Researcher: The target is the anti-sigma F factor from the Terrabacteria group.

Target sequence: MHNEMKSSFLAKSENVIYARTIAVGFLLNLNLEMGVLNEIKTVISEAVTNAIVHGYGSDPSEWVHLNMKYDDEAIEMEVIDYGIGIEDVEKAKEPLYSTKVDEERAGLGFTIMEVFTDRLDVISSLGRGTTVKMKKKYYAK

Starting minibinder: DDEDEEEEELEEYIEEFFRRLEKYFIKRFKRVRRRYRRLGDDDDFEEALIRWVRRFFNRNRDFFIEDFGLSPDEIEEFEDYIKRKLVREVKKE

Computed backbone of the complex, before any changes:
């Protein structure tokens, strides 16, 4: 069982809800437990919020990309922005490590993503934007 | 009752959420404390940890209200529990 989708939407706060809605719709055939769906909605919300607010400074002319795919074992999610990026991703992810306010704020979102997925990869550098990749294992009931 | 069963499922999910969060924070803050000790800053660690947890809960407040249906008082109770647990467990070394 395999499926894949790619989507793009403007960096507007209203599109955080849109992103959650299309993710839930894409996953309907998996009949996921409500807790798993809530975790997925939450990590997508955090990743998309980071892209809009921290990546783009809420500039509504910019684009956020949400890509998803699944197979029989796992759901993979990817959120891409071409915004300001993060100078040091590892400092941002570690509590009390970064001295930059914007890096720490992004890292607070990564904490939720890291707790509620089985794998979180953040690829970023200043001026190059940020790609957040998440993998969540699931079990059919 | 359907309401009782749904409420029990949500409560179990919320408890599991905070249990996973607690475990994650204990692991991370033990590493953070080792860094503070290495730099000669261990006296500042506890206050920094407490302030960080407050910022984490503040950032995620809407998530706790919207998705978990927690009241402000319930969020504060979880925050206080996490702070106390982390201080105790991380400083056990």
């Amino acid at each position: 069982m395999h499926n894949e989708m790619k989507s793009s939407f403007l960096a507007k706060s209203e599109n955080v809800i849109y992103a959650r809605t299309i993710a839930v719709g894409f996953l309907l055939n998996l009949n996921l437990e409500m807790g798993v769906l809530n975790e997925i909605k939450t990590v997508i919300s955090e990743a998309v919020t980071n892209a809009i607010v921290h990546g783009y400074g809420s500039d509504p002319s910019e684009w956020v990309h949400l890509n998803m795919k699944y197979d029989d074992e796992a759901i993979e999610m990817e959120v891409i922005d071409y915004g300001i990026g993060i100078e040091d991703v590892e400092k941002a992810k570690e509590p009390l490590y970064s001295t930059k306010v914007d890096e720490e704020r992004a890292g607070l979102g990564f904490t939720i993503m890291e707790v509620f997925t089985d794998r979180l990869d953040v690829i970023s550098s200043l001026g190059r934007g940020t790609t957040v990749k998440m993998k969540k294992k699931y079990y059919a009931k | 009752d359907d309401e009782d069963e749904e409420e029990e499922e949500l409560e179990e999910y919320i408890e599991e959420f905070f249990r996973r969060l607690e475990k994650y924070f204990i692991k991370r803050f033990k590493r953070v404390r080792r860094r503070y000790r290495r730099l000669g800053d261990d006296d500042d660690f506890e206050e920094a940890l407490i302030r960080w947890v407050r910022r984490f809960f503040n950032r995620n407040r809407d998530f706790f209200i919207e998705d978990f249906g927690l009241s402000p008082d319930e969020i504060e109770e979880f925050e206080d529990y996490i702070k106390r647990k982390l201080v105790r467990e991380v400083k056990k070394e």

Modeller: Every structure and outcome here is a computed prediction, with no binding measurements behind it.

Researcher: The binder's Phe56, in its second helix, rests against the target's Leu108, Thr111 and Ile112. What does Phe56→Tyr do?

Modeller: It is predicted to destabilize the complex severely. No reliable pose emerges, so the new contacts are unknown. The added hydroxyl may be hard to accommodate against this largely nonpolar patch. The starting sequence remains the working design.

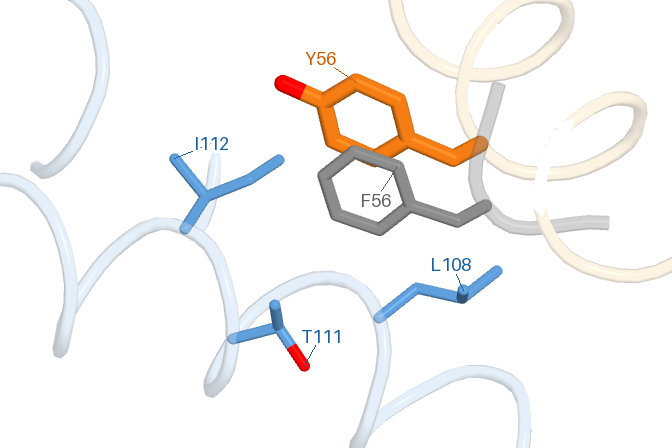
Phe56→Tyr beside target Leu108, Thr111 and Ile112, with the old side chain gray, the new one orange and the target's residues blue. Here and below, any dashes link polar atoms that lie close in one sampled model; some don't hold up in repeat predictions, and the text doesn't count them.

Researcher: One turn along that helix, Asn60 only grazes the target's Glu46 and Ile112. What about Asn60→Leu?

Modeller: Predicted binding is greatly improved, and this becomes the working design. Leu60 packs against the target's Ile112 and Phe116, and the binder's Arg59 and Phe63 also gain contact with that patch. Leucine probably covers hydrophobic surface that a polar amide served poorly.

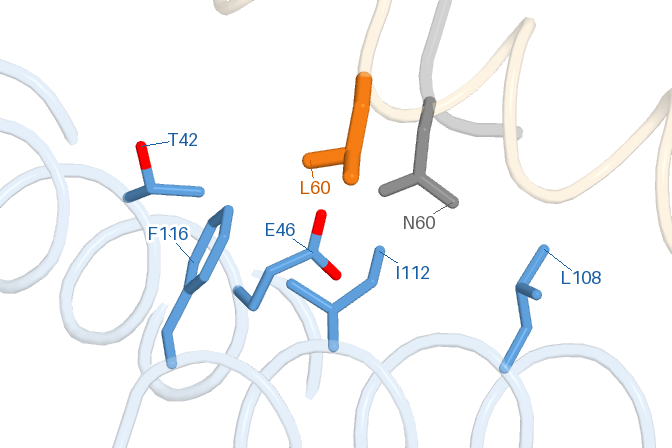
Asn60→Leu with target Thr42, Glu46, Leu108, Ile112 and Phe116.

Researcher: Next door, Arg59 forms a salt bridge with the target's Glu46, hydrogen-bonds to the backbone of Arg105 and lies against Leu108 and Ile112. How does Arg59→Ala fare?

Modeller: It underperforms in silico, so arginine stays. Ala59 just brushes the target's Ile112. A methyl group apparently cannot replace a side chain that pairs charges at its tip and packs along its stem.

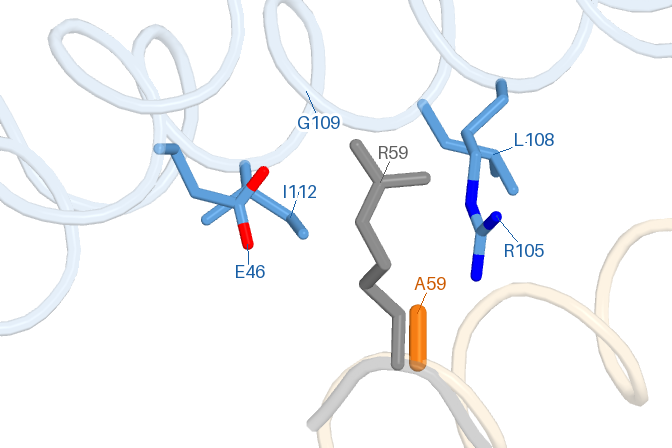
Arg59→Ala with target Glu46, Arg105, Leu108, Gly109 and Ile112.

Researcher: In the binder's first helix, Val32 sits against Pro95 and Leu96 of a target loop. What happens with Val32→Arg?

Modeller: Predicted binding is reduced, and the substitution is dropped. Arg32 hydrogen-bonds to the backbone of the target's Leu96 and packs on Leu96 and Tyr97. However, the binder's Arg35 loses its backbone hydrogen bonds to that loop and its contact with Tyr97. The longer side chain may displace a useful neighbour.

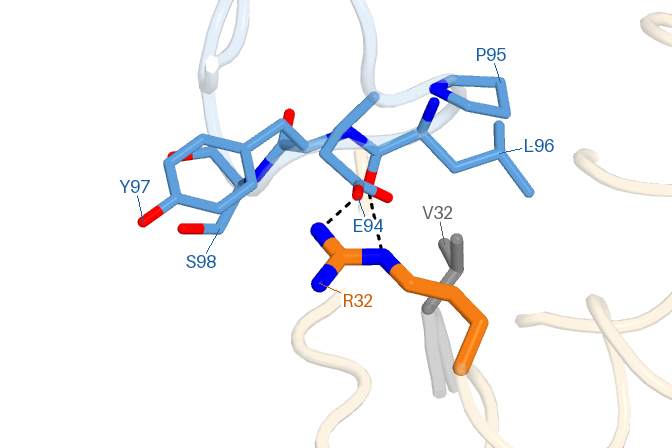
Val32→Arg with target Glu94, Pro95, Leu96, Tyr97 and Ser98.

Researcher: And Val32→Leu, at the same contact with the target's Pro95 and Leu96?

Modeller: This mutant underperforms in silico too, leaving valine in place. Leu32 touches the target's Glu94, Pro95 and Leu96, but the binder's Arg35 again loses its hold on the loop. Since charged and nonpolar replacements share that loss, size is the likelier problem.

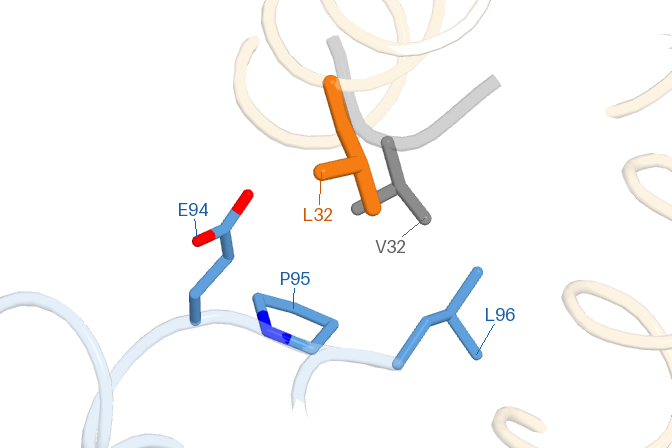
Val32→Leu with target Glu94, Pro95 and Leu96.

Researcher: What about Phe56→Leu together with Phe63→Tyr? In the second helix, Phe56 touches the target's Leu108, Thr111 and Ile112, while Phe63 touches Asn38, Glu39 and Phe116.

Modeller: The pair is predicted to stabilize the complex, and both enter the working design. Leu56 keeps the same partners with a smaller, still nonpolar side chain. Tyr63 shifts onto the target's Thr42, Ser45 and Glu46, hydrogen-bonding to Glu46. A hydroxyl plausibly suits that polar helix face, though neither substitution can be credited alone.

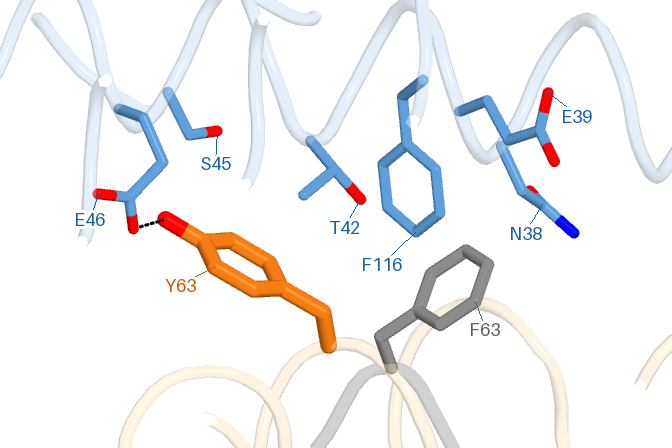
Phe63→Tyr with target Asn38, Glu39, Thr42, Ser45, Glu46 and Phe116.

Researcher: Arg19, in the binder's first helix, has no lasting contact with the target. What does Arg19→Lys do?

Modeller: Predicted binding is essentially unchanged, and arginine is retained. Lys19 also stays clear of the target, as might be expected when one positive side chain replaces another outside the interface.

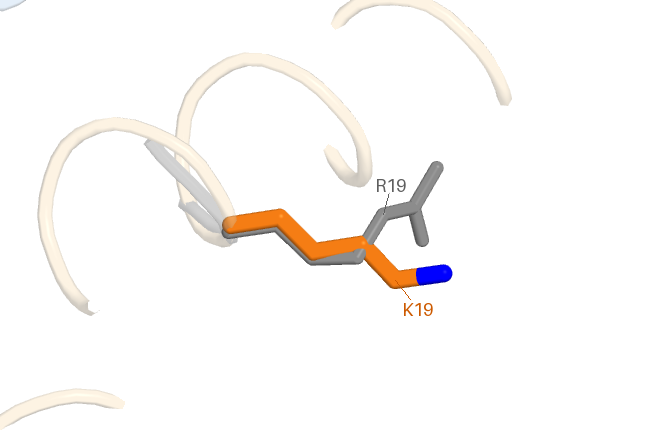
Arg19→Lys, with no target residue near enough to draw.

Researcher: Phe17, in the first helix, packs on the target's Val115 and Phe116, and Leu60 on Ile112 and Phe116. How do Phe17→Leu and Leu60→Phe do together?

Modeller: They are predicted to destabilize the complex, and neither is kept. Leu17 holds the target's Phe116 but loses Val115. Phe60 leaves Phe116 and lies against Glu46, Leu108 and Ile112. Exchanging the ring and the branched chain may spoil the fit around Phe116, but either substitution could be responsible.

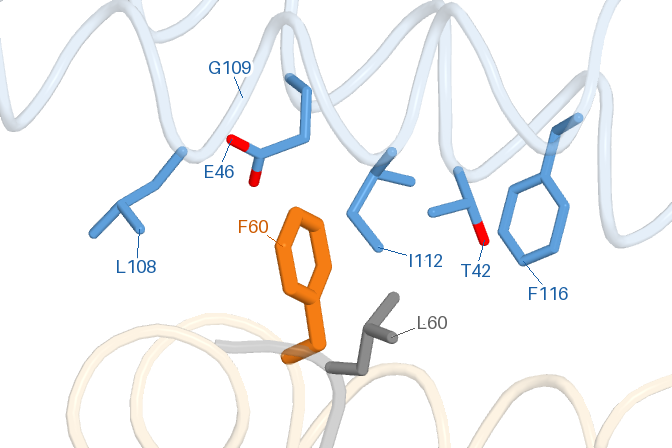
Leu60→Phe with target Thr42, Glu46, Leu108, Gly109, Ile112 and Phe116.

Researcher: Val32 now touches only the target's Leu96. Asp67, in the second helix, forms salt bridges with the target's Arg20 and Lys41, and packs on Asn38 with a backbone hydrogen bond. What of Val32→Ala with Asp67→Glu?

Modeller: Predicted binding is sharply reduced, so the working design stands. Ala32 still reaches the target's Leu96, while Glu67 hydrogen-bonds to Asn38 but loses both salt bridges. The extra methylene may misplace the charge, although the smaller side chain at 32 could also contribute.

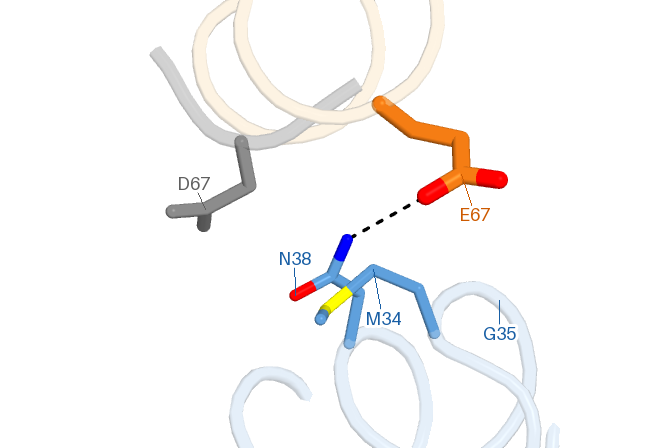
Asp67→Glu with target Met34, Gly35 and Asn38, the old binder laid onto the new pose.

Researcher: Arg28, in the first helix, lies on the target's Pro95 and forms a salt bridge with Glu114. What happens with Arg28→Met?

Modeller: It underperforms in silico and is set aside. Met28 preserves the packing on the target's Pro95 but has no charge to offer Glu114. The binder's Phe17 and Arg20 also lose contact with the target's Val115, suggesting that the salt bridge helps seat this helix.

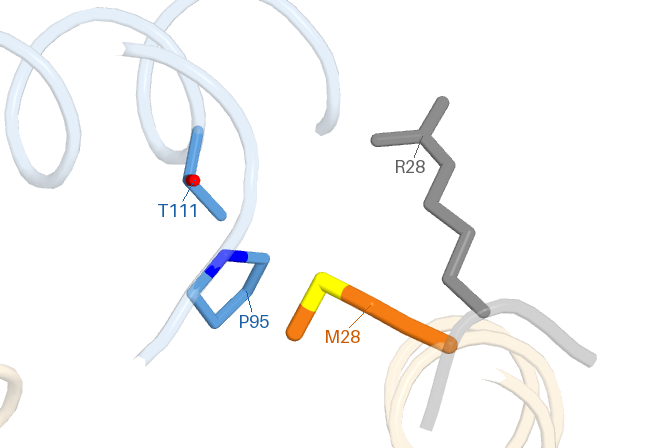
Arg28→Met with target Pro95 and Thr111, the old binder laid onto the new pose.

Researcher: In the second helix, Arg55 packs and pairs its charge with the target's Glu104, and Phe68 rests on Asn38 and Glu39. What about Arg55→Asn plus Phe68→His?

Modeller: This mutant is predicted to destabilize the complex strongly, and both original residues stay. Asn55 only skims the target's Leu108, and His68 makes no persistent contact. The short, neutral amide gives up a salt bridge and the more polar ring gives up packing. Both losses probably matter, but their shares cannot be separated.

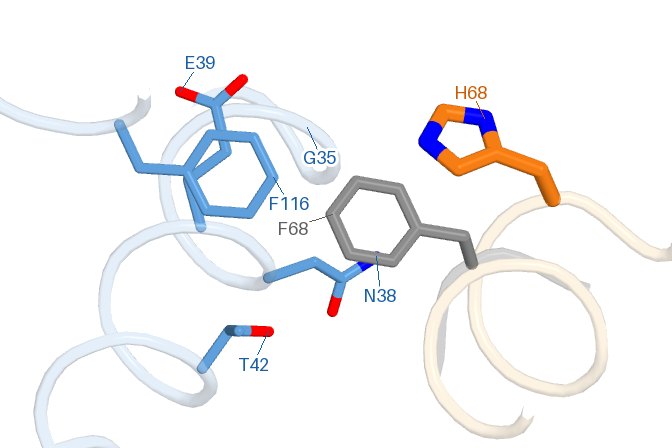
Phe68→His with target Gly35, Asn38, Glu39, Thr42 and Phe116.

Researcher: Tyr24, in the first helix, leans on the target's Glu114. How does Tyr24→Lys fare?

Modeller: It outperforms the working design in silico and takes its place. Lys24 hydrogen-bonds to the backbone of the target's Glu114, Thr117 and Asp118, where a helix ends and leads into a strand. Helix ends expose carbonyl oxygens, which a flexible, positively charged side chain probably satisfies better than a tyrosine ring.

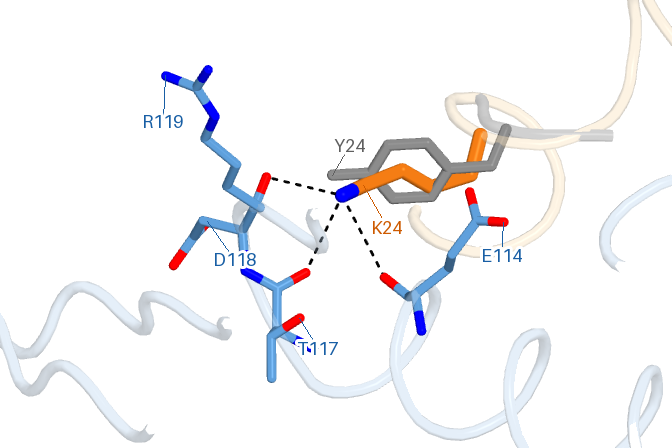
Tyr24→Lys with target Glu114, Thr117, Asp118 and Arg119.

Researcher: With Lys24 in place, the binder's Arg19 still has no stable target partner. What does Arg19→Lys do here?

Modeller: Predicted binding is again about the same, and the substitution is not adopted. Lys19 finds no partner either, so this position seems indifferent to the swap.

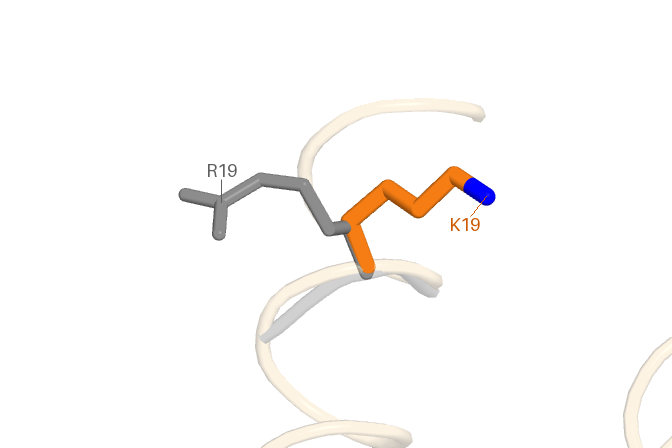
Arg19→Lys, again with no target residue within drawing range.

Researcher: And Arg28→Met in this background, where Arg28 still touches the target's Pro95 and pairs with Glu114?

Modeller: Predicted binding is reduced, so Arg28 remains. Met28 packs on the target's Pro95 and Thr111, but the salt bridge is gone, and the binder's Lys24 loses its hydrogen bond to the target's Asp118. The same outcome in both backgrounds suggests that nonpolar contact does not make up for the charge.

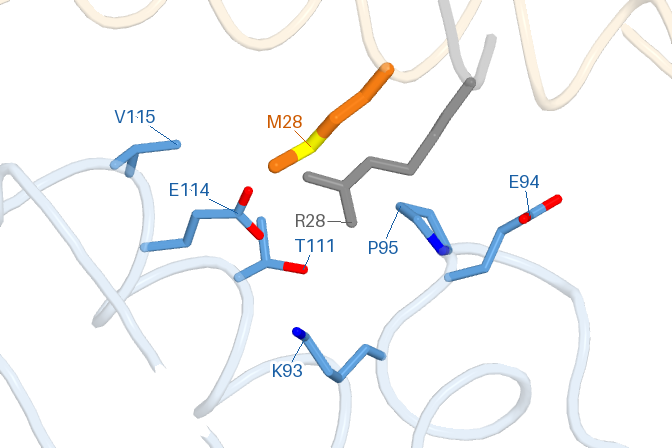
Arg28→Met with target Lys93, Glu94, Pro95, Thr111, Glu114 and Val115.

Researcher: Tyr13, early in the first helix, packs on the target's Glu39 and hydrogen-bonds to it. What about Tyr13→Leu?

Modeller: Predicted binding is effectively unchanged, and tyrosine is kept. Leu13 has no consistent target contact, while the binder's Arg20, Arg59 and Asp67 gain a little packing. Either that compensates, or the hydrogen bond at this edge of the interface is worth little.

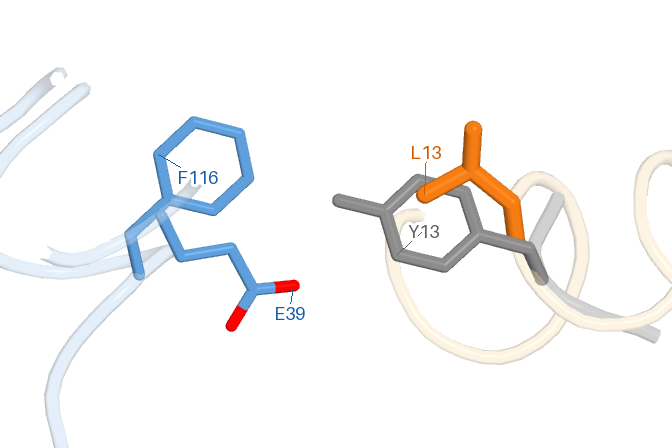
Tyr13→Leu with target Glu39 and Phe116.

Researcher: Arg31, in the first helix, forms a salt bridge with the target's Glu94. Tyr63 lies on the target's Thr42, Ser45 and Glu46, hydrogen-bonding to Glu46. What do Arg31→Lys and Tyr63→Leu do together?

Modeller: The mutant underperforms in silico by a wide margin and is not carried forward. Lys31 fails to hold the target's Glu94 despite its charge, and Leu63 moves to Asn38 and Phe116, giving up the hydrogen bond. Losing polar links on both helices may explain the drop, though neither substitution is tested alone.

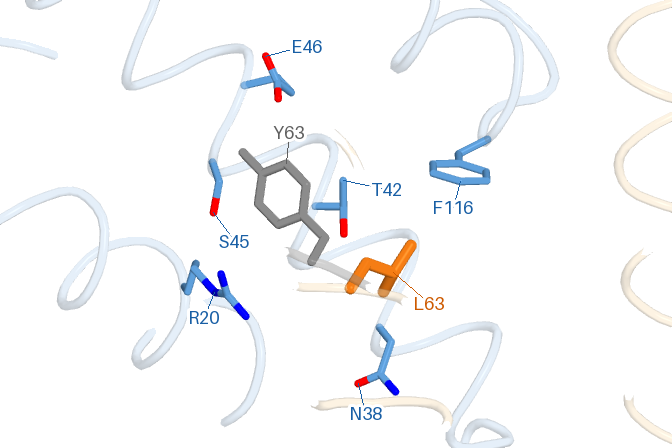
Tyr63→Leu with target Arg20, Asn38, Thr42, Ser45, Glu46 and Phe116.

Researcher: Phe25, in the first helix, packs against the target's Pro95, Thr111, Glu114 and Val115. What happens with Phe25→Gly?

Modeller: Predicted binding is about unchanged, and the working design keeps phenylalanine. Gly25 has no lasting target contact. Removing so much packing would usually be costly, and glycine tends to weaken helices, so the contacts do not explain this result.

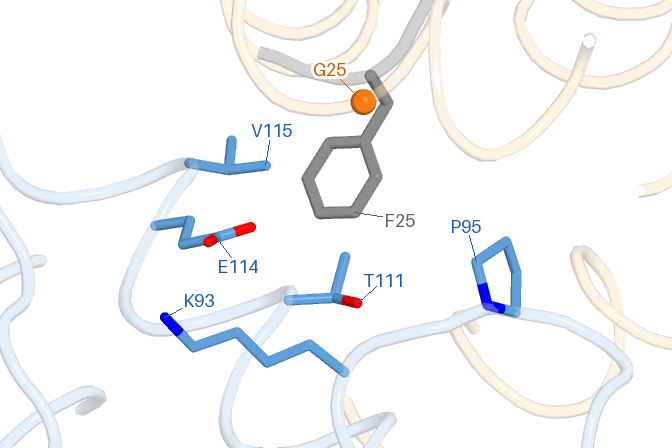
Phe25→Gly with target Lys93, Pro95, Thr111, Glu114 and Val115.

Researcher: Which design is best overall?

Modeller: The one carrying Tyr24→Lys, Phe56→Leu, Asn60→Leu and Phe63→Tyr. It far outperforms the starting design in silico, and its interface is predicted with confidence.

Final sequence: DDEDEEEEELEEYIEEFFRRLEKKFIKRFKRVRRRYRRLGDDDDFEEALIRWVRRLFNRLRDYFIEDFGLSPDEIEEFEDYIKRKLVREVKKE

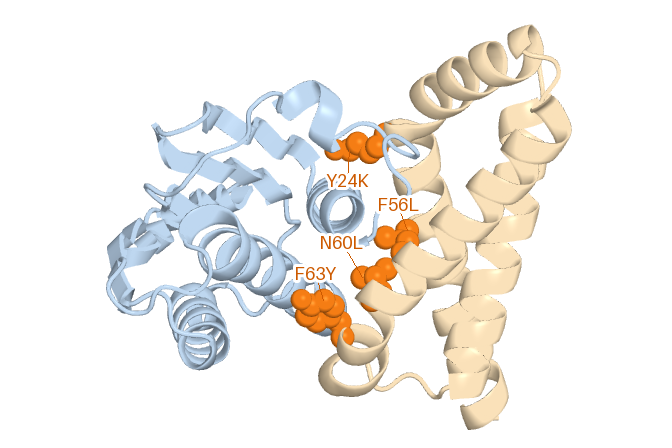
The whole final complex, with the target pale blue, the binder pale orange and the side chains that differ from the start as orange spheres.

Researcher: What does this target want from a binder?

Modeller: The predictions favor a nonpolar centre over the target's Leu108, Ile112, Val115 and Phe116. Leucine at binder position 60 gives the clearest gain, alongside Leu56 and Phe17. The binder's Phe29, Val32 and Trp52 cover the target loop around Leu96, although Phe29 and Trp52 are untested.

Around that centre, they favor positive side chains: binder Arg59 for target Glu46, Arg28 for Glu114, and Lys24 for the backbone at the helix end. Evidence from paired substitutions, which is less certain, also supports binder Tyr63 at target Glu46, Arg55 at Glu104, Arg31 at Glu94, Asp67 at Arg20 and Lys41, and Phe68 at Asn38 and Glu39.

Binder positions 13, 19 and 25 tolerate the substitutions tried, so a modelled contact is not always a needed one. The predictions disfavor tyrosine at 56, longer side chains at 32, and removing the charge at 28 or 59.